Designing a minibinder against Regulator of G-protein signaling 8

Target sequence: MITTQKRHSMERRSRGQTEFSEENLEFWLACEEFKKIRSTTKLAAKAHRIFEEFIDVQAPREVNLDFQTREATRRNLEEPSPSCFDQAQGKIHSLMEKDSYPRFLRSKIYTDLLSQTQRRLS

Starting binder sequence: QISKKELYDSLKSDPNISAGFKIFIYAIAYEKVLRSGKMSKKEKEELQKELMKLIEKAAKEELKSQ

Co-folded model of the target and the binder:
């Protein structure tokens, strides 16, 4: 029988795409993909989609950005360029390195993979 | 427009991304693939092999620093 505490842990893991900041990683990856777009029209369209999905207030997959960074990015979209998300992307990268990455290194996902690798090396 | 494979391949060789962050990226992609079931068995096996190579390299580098 699953206790209330165990059920809460399972619920957090089920919603737990946020446990490893999936929105942060998906935003970061979208920015890498965005920088490779060569078409000016597609670049502008993608920039607005990224902003609406991840950055705007109440975005469905909102990443945690300070007000100044969000507004600087909003201003960049007035004339989109390959660099318009560079500041936001860098802050999200730093957040992931401070929070998600250390938690990932302690996670069962990583420790299982590391143990499997060490057995193969031995 | 580039494929997810091309994106991950370019990230693997990027000198500005730490080895640990590369492992994090690939592990999350691997978990997502396992959950979705949308990739072929061959594609899942290739992603797992790349992840294990990255972990192996990082483990060897960590052992040298000890």
């Amino acid at each position: 029988m699953i206790t209330t505490q165990k059920r809460h842990s399972m619920e957090r893991r089920s919603r737990g795409q946020t446990e490893f900041s999936e929105e942060n990683l998906e935003f970061w990856l979208a920015c890498e993909e965005f920088k490779k777009i060569r078409s000016t029209t597609k670049l502008a369209a993608k920039a607005h989609r990224i902003f609406e999905e991840f950055i705007d207030v109440q975005a469905p997959r909102e990443v945690n950005l300070d007000f100044q960074t969000r507004e600087a990015t909003r201003r960049n979209l007035e004339e989109p360029s390959p660099s318009c998300f560079d500041q936001a992307q860098g802050k999200i990268h730093s957040l992931m390195e401070k929070d998600s990455y250390p938690r990932f290194l302690r996670s069962k996902i990583y420790t299982d993979l590391l143990s499997q690798t060490q057995r193969r090396l031995s | 427009q580039i494929s997810k494979k091309e994106l991950y391949d370019s990230l693997k060789s990027d000198p500005n991304i730490s080895a640990g962050f590369k492992i994090f990226i690939y592990a999350i992609a691997y978990e997502k693939v396992l959950r979705s079931g949308k990739m072929s068995k061959k594609e899942k096996e290739e992603l797992q092999k790349e992840l294990m190579k990255l972990i192996e390299k990082a483990a060897k580098e960590e052992l040298k620093s000890q």

The site on the target is mostly helical. One stretch, from Phe20 to Lys36, mixes hydrophobic side chains with glutamates, while another, from His93 to Leu121, offers aromatic rings and leucines. The binder has three helices, and its second touches both stretches. All structures and outcomes here come from computer prediction, so real binding may differ. Residues belong to the binder unless identified as the target's.

1. What happens when Gly20 goes to Trp and Ile25 to Tyr? The predicted effect is strongly negative. Gly20 only grazes target Tyr101 and Ile25 rests on target Trp28, but the variant cannot be placed reliably. Either new ring may be too large for its space.

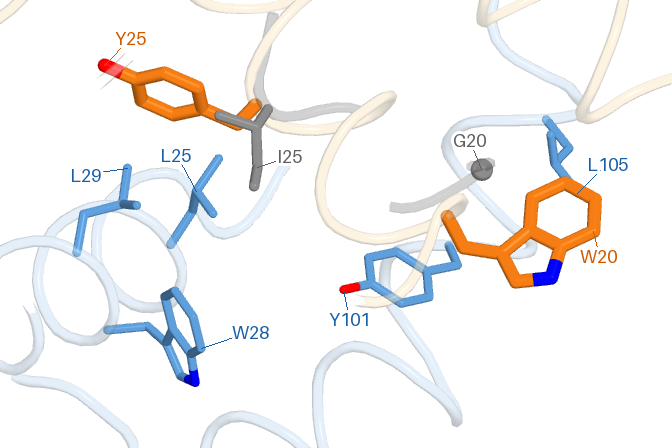
Gly20 to Trp and Ile25 to Tyr near target Leu25, Trp28 and Tyr101, with old side chains gray, new ones orange and target residues blue. Each close-up shows one of several predicted models, with close polar atoms joined by dashes; a bond that most other predictions lack is treated as absent in the text.

2. How do Ile2 to Leu and Phe24 to Tyr fare? The pair is predicted to be neutral and is not kept. Leu2 meets target Lys36 as Ile2 does. Tyr24 retains target Ser100 and Phe104, trades target Tyr101 for Phe20 and Met96, and hydrogen bonds to target Ser100 and the Phe20 backbone. Those bonds may merely repay the cost of taking a hydroxyl out of water.

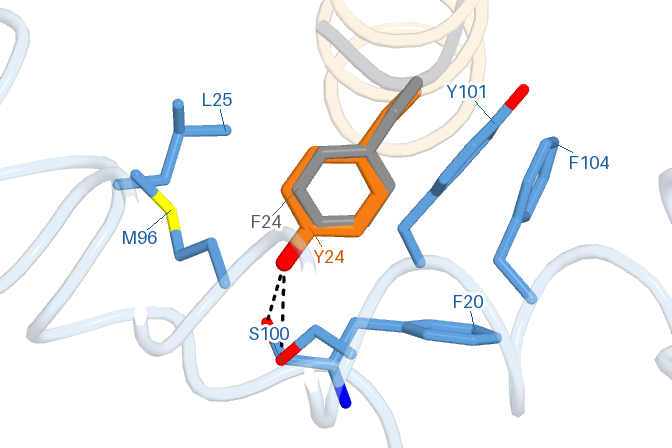
Phe24 to Tyr among target Phe20, Met96, Ser100, Tyr101 and Phe104.

3. What about Leu11 to Trp with Ile25 to Val? This variant scores below the running best. Both original side chains lie against target Trp28, with Leu11 also reaching target Glu32. Enlarging one and shortening the other may spoil that fit, though the new pose is too uncertain to tell.

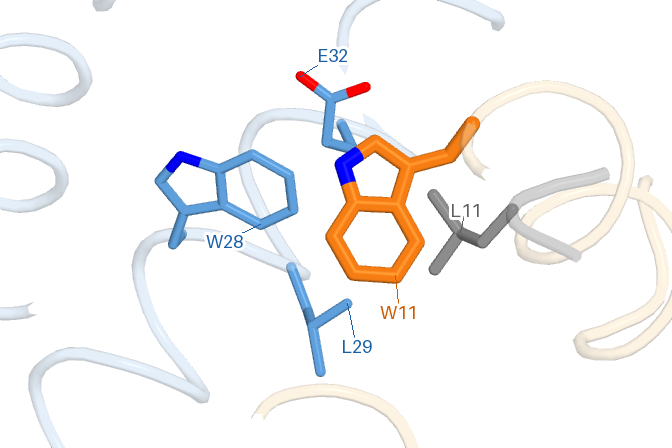
Leu11 to Trp beside target Trp28, Leu29 and Glu32.

4. What follows from Phe21 to Glu and Glu56 to Met? Predicted affinity decreases sharply, and no dependable pose emerges. Glu56 touches target Thr117, while Phe21 sits among target Trp28, His93 and Met96. A charge in that largely nonpolar pocket is the likelier problem.

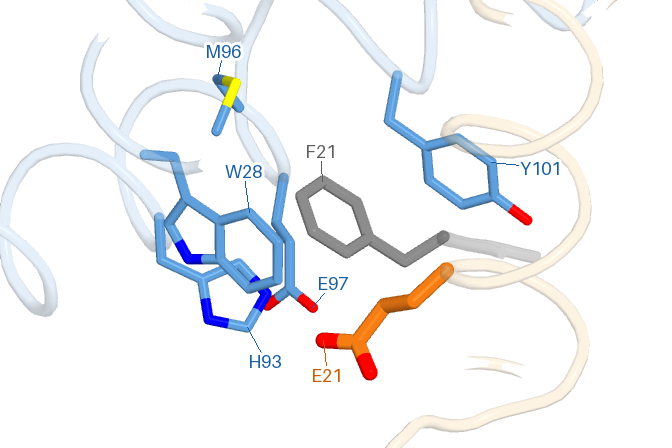
Phe21 to Glu, overlaid on the earlier pose, with target Trp28, His93, Met96 and Glu97.

5. How does the design respond to Lys32 to Met and Glu56 to Ala? Predicted affinity increases greatly, making this the running best. Position 32 exchanges a salt bridge with target Glu26 for packing against target Glu22 and Glu26, whose carbon stems can accommodate methionine. Ala56 lets go of target Thr117. Elsewhere, Tyr8 gains target Leu29, Leu7 gains target Glu33, and Phe21 shifts from target Trp28 to Glu97. Either mutation could be responsible.

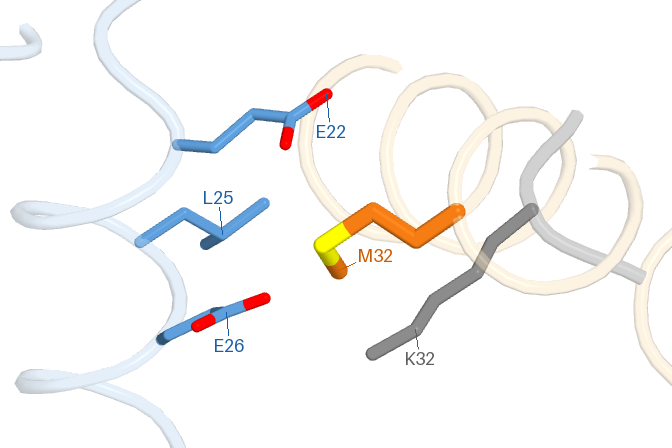
Lys32 to Met next to target Glu22, Leu25 and Glu26.

6. What do Ile23 to Ala and Ala27 to Phe do? The result is far inferior by the score. Ile23 covers target Phe104 and Tyr110, whereas Ala23 hardly reaches Phe104. Phe27 adds target Phe20 and Ile109 to alanine's contact with Phe104, but Ala59 and Lys60 lose target Thr117 and Leu121. The added bulk may lever the third helix away.

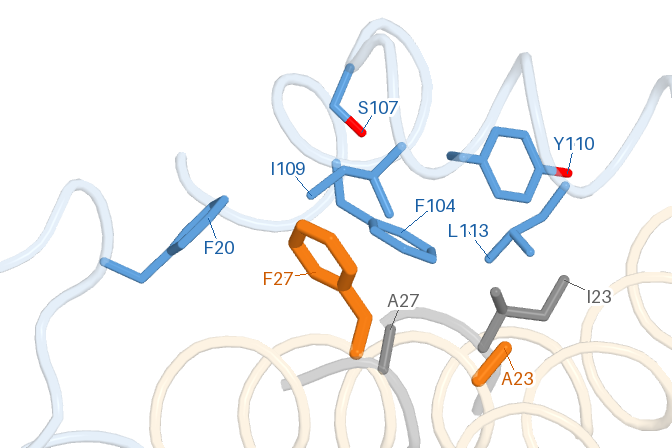
Ile23 to Ala and Ala27 to Phe around target Phe20, Phe104, Ile109 and Tyr110.

7. And Leu7 to Phe with Glu31 to Asp? Together they are predicted to be highly deleterious. Phe7 extends leucine's contacts with target Glu32 and Glu33 to target Leu29 and Lys36, and Asp31 still meets target Ile109. Ala59 and Lys60 again lose their partners, so wider local contact may come at the expense of overall fit.

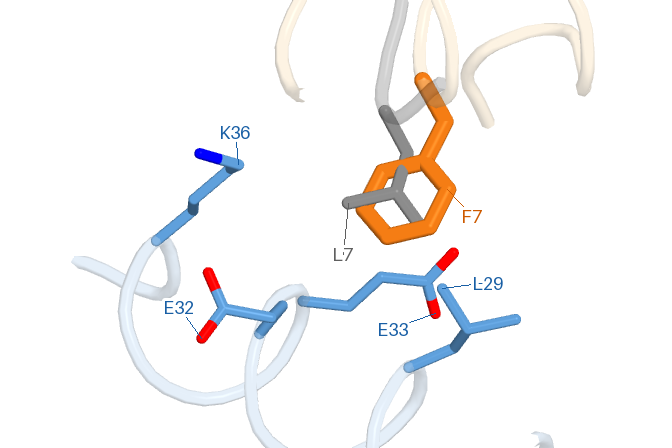
Leu7 to Phe facing target Leu29, Glu32, Glu33 and Lys36.

8. Where do Ile2 to Lys and Arg35 to Glu lead? The variant scores far below the running best. Position 2 gives up its packing on target Glu33 and Lys36, and position 35 its salt bridge with target Glu22. Each new side chain carries the same charge as one of the former partners, so repulsion may contribute.

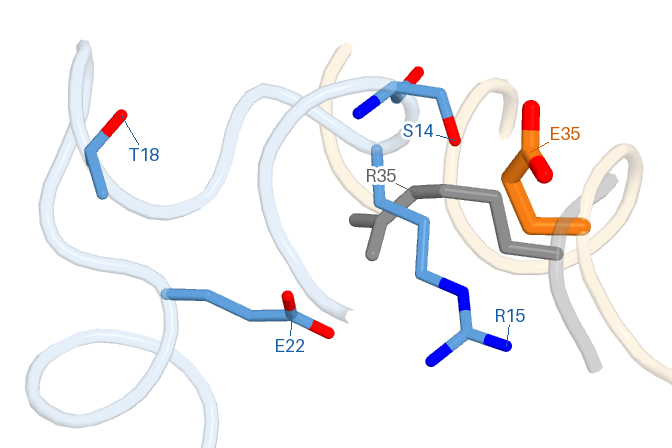
Arg35 to Glu near target Arg15, Thr18 and Glu22.

9. What comes of Leu11 to Asn and Lys60 to Tyr? The predicted effect is negative and large, with the binder's position left uncertain. Leu11 lies on target Trp28 and Glu32, and Lys60 on target Leu121. Polar asparagine is plausibly a poor cover for the tryptophan, although Tyr60 may share the blame.

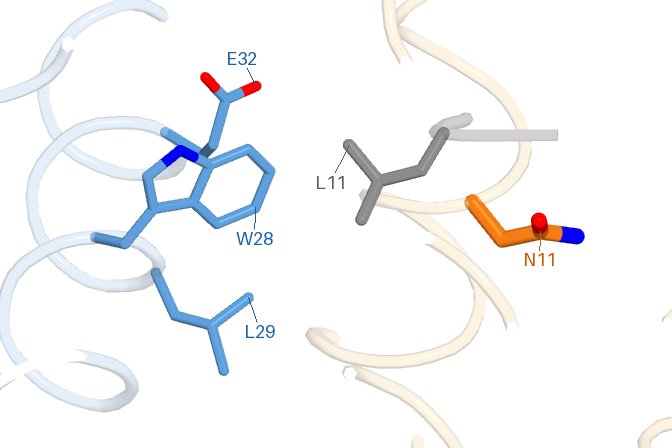
Leu11 to Asn alongside target Trp28, Leu29 and Glu32.

10. How do Ala27 to Lys and Glu31 to Asp turn out? Predicted affinity decreases steeply, and the complex cannot be modelled with confidence. The original residues touch target Phe104 and Ile109, respectively. A long, charged lysine probably fits badly against the ring, but Asp31 also appears in step 7 and remains a suspect.

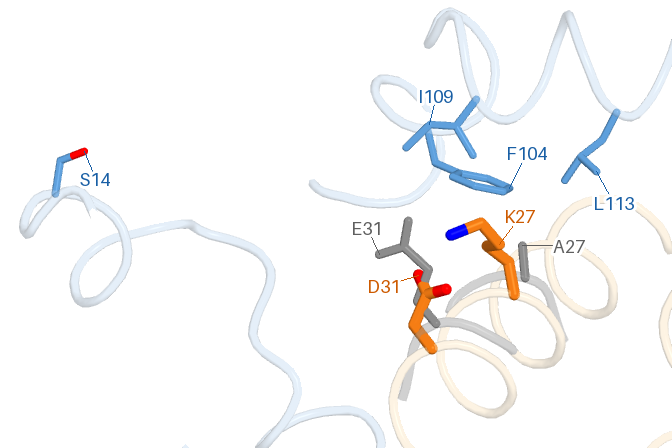
Ala27 to Lys and Glu31 to Asp by target Phe104, Ile109 and Leu113.

11. What is the effect of Leu7 to Gln and Ile55 to Leu? The pair is predicted to be severely deleterious, leaving no trustworthy pose. Leu7 lies along target Glu32 and Glu33, and Ile55 against target Leu113. One mutation adds polarity and the other alters branching, and either might unsettle the binder's helices.

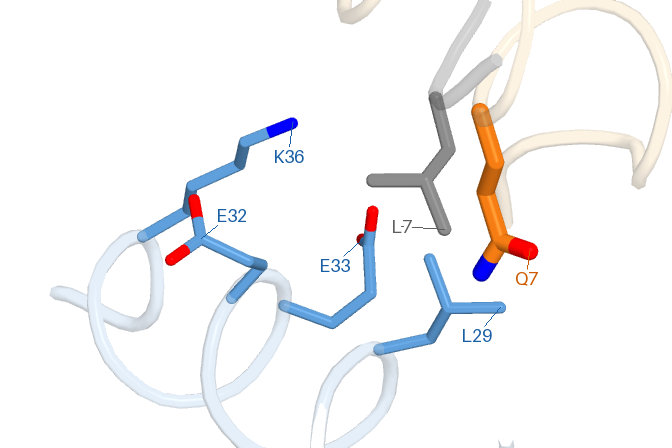
Leu7 to Gln opposite target Leu29, Glu32, Glu33 and Lys36.

12. What happens with Ile28 to Gln and Ala29 to Ser? The predicted effect is strongly positive, and this becomes the running best. Gln28 keeps isoleucine's contacts with target Phe20 and Leu25. Ser29 brushes target Leu25 and Leu29, where alanine has no lasting contact. Phe21 regains target Trp28, Met32 adds target Leu25, and Leu63 reaches target Thr117, suggesting that the whole binder settles more snugly.

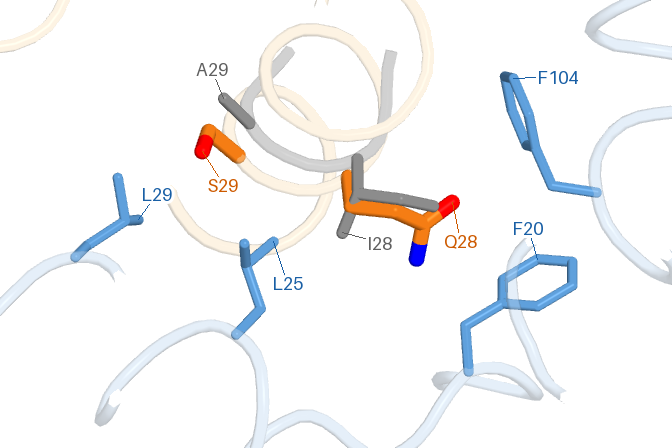
Ile28 to Gln and Ala29 to Ser near target Phe20, Leu25 and Leu29.

13. How about Gln1 to Asp with Ile23 to Val? Predicted affinity is essentially unchanged, so the running best stays. Position 1 remains peripheral, skimming target Lys42 and now Ile37. Val23 still covers target Phe104 and Tyr110, so a smaller branched residue seems sufficient. Lys4 loses its salt bridge to target Glu33 with no evident net cost.

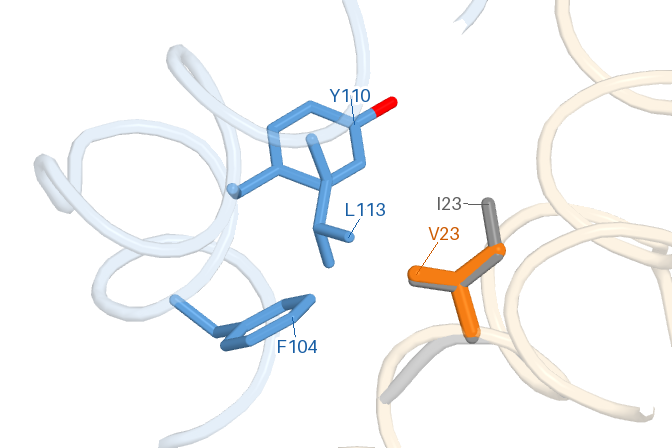
Ile23 to Val against target Phe104, Tyr110 and Leu113.

14. What do Ile25 to Tyr and Ala59 to Gly bring? The variant is much inferior by the score, and its placement is unreliable. Ile25 fits against target Leu25 and Trp28, and Ala59 against target Leu113 and Thr117. Tyrosine may crowd the first spot, while glycine removes a methyl group from the second and tends to weaken helices.

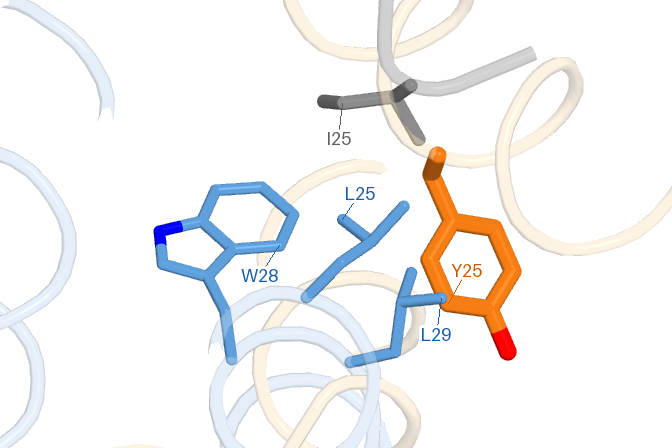
Ile25 to Tyr, overlaid on the earlier pose, with target Leu25, Trp28 and Leu29.

15. What if Gln28 goes to Ile and Glu62 to Tyr? Predicted affinity decreases. Ile28 adds target Phe104 to the contacts with Phe20 and Leu25, but Leu63 loses target Thr117. Tyr62, like glutamate, only skims target Tyr110, now along with Leu114. This hints that Gln28 contributes in step 12, though Tyr62 clouds the comparison.

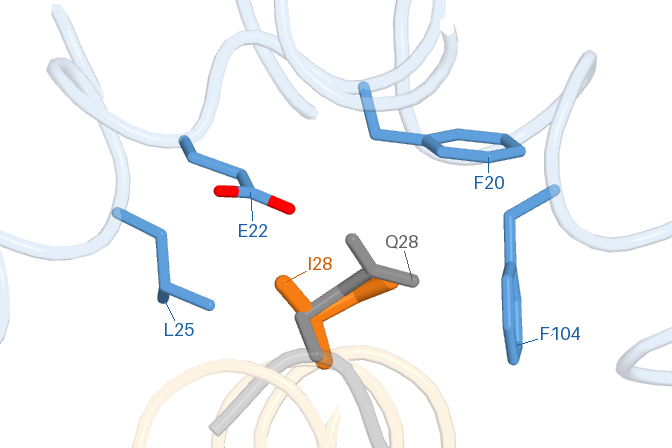
Gln28 to Ile among target Phe20, Leu25 and Phe104.

16. How do Ile25 to Val and Gln28 to Val compare? They score level with the running best and are not adopted. Val25 holds target Leu25 but loses Trp28, Val28 preserves contact with target Phe20 and Leu25, and the Lys4 salt bridge disappears. Position 28 apparently does not require an amide.

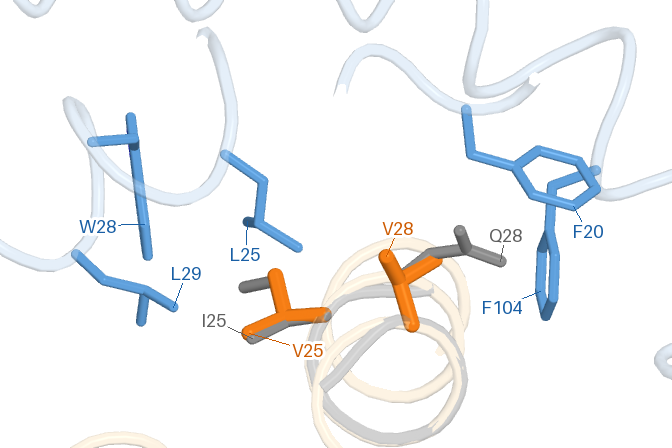
Ile25 to Val and Gln28 to Val with target Phe20, Leu25 and Trp28.

17. What about Ile25 to Val with Lys49 to Glu? This pairing is predicted to be very deleterious. Val25 again keeps target Leu25 and loses Trp28, while neither residue at 49 steadily touches the target. The contacts do not explain the difference from step 16. The charge reversal may act indirectly, or Val25 may need Val28 beside it.

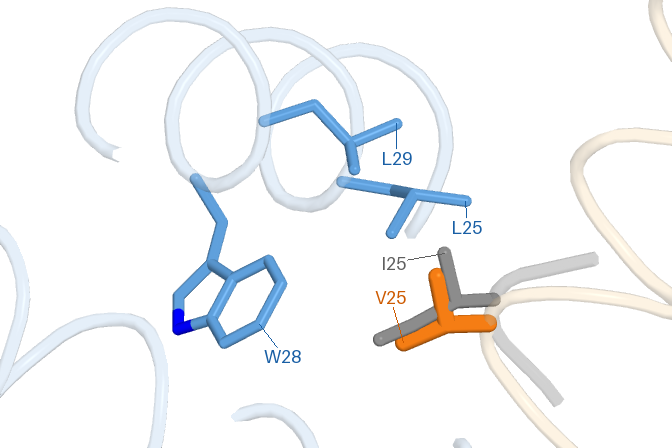
Ile25 to Val next to target Leu25, Trp28 and Leu29.

18. What results from Lys4 to Leu and Ile25 to Phe? The variant scores far below the running best and has no well-defined pose. Leucine cannot form the Lys4 salt bridge with target Glu33, but steps 13 and 16 tolerate that loss. Suspicion falls more on the ring replacing Ile25 against target Leu25 and Trp28, echoing steps 1 and 14.

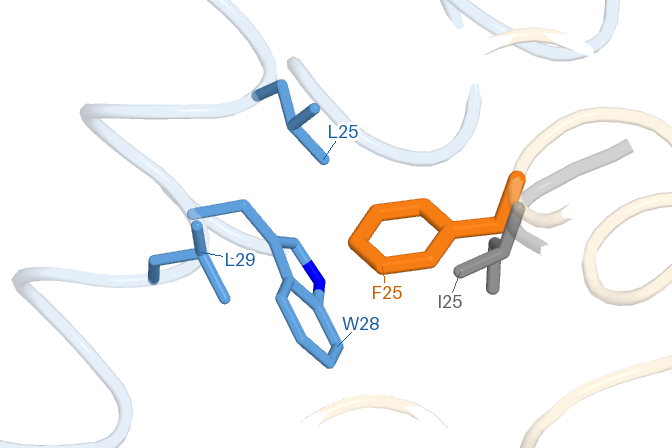
Ile25 to Phe beside target Leu25, Trp28 and Leu29.

The best design overall comes from step 12 and carries Lys32 to Met, Glu56 to Ala, Ile28 to Gln and Ala29 to Ser. It scores far above the start, and its interface is predicted with confidence.

Final binder sequence: QISKKELYDSLKSDPNISAGFKIFIYAQSYEMVLRSGKMSKKEKEELQKELMKLIAKAAKEELKSQ

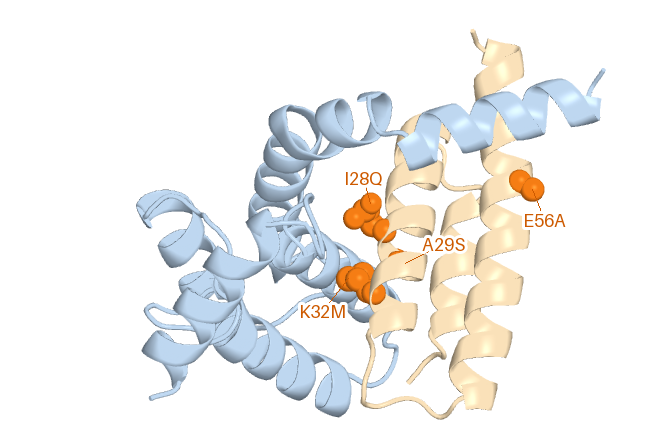
The final complex, with the target pale blue, the binder pale orange and side chains that differ from the start as orange spheres.

What does this target want from a binder? Every step pairs two mutations, so preferences at single positions are inferences. The predictions favor a hydrophobic second helix, with Phe21 against target Trp28, His93 and Met96, an aromatic residue at 24 by target Ser100 and Phe104, and Ile25 against target Leu25 and Trp28. Target Phe104 also seems to suit isoleucine or valine at 23 and a small alanine at 27. Gln28, Ser29 and Met32 are favored around target Leu25, with Arg35 opposite target Glu22.

On the flanks, the predictions favor leucines at 7 and 11 along the target helix bearing Trp28, and Ile55, Ala59 and Leu63 along target Leu113 to Gln118, with alanine at 56. They disfavor variants with rings at 25 or 27, charges at 21 or 27, polar or aromatic replacements at 7 or 11, or glutamate at 35 or 49. Extra contacts at one position are of little predicted value when the binder loses its hold elsewhere.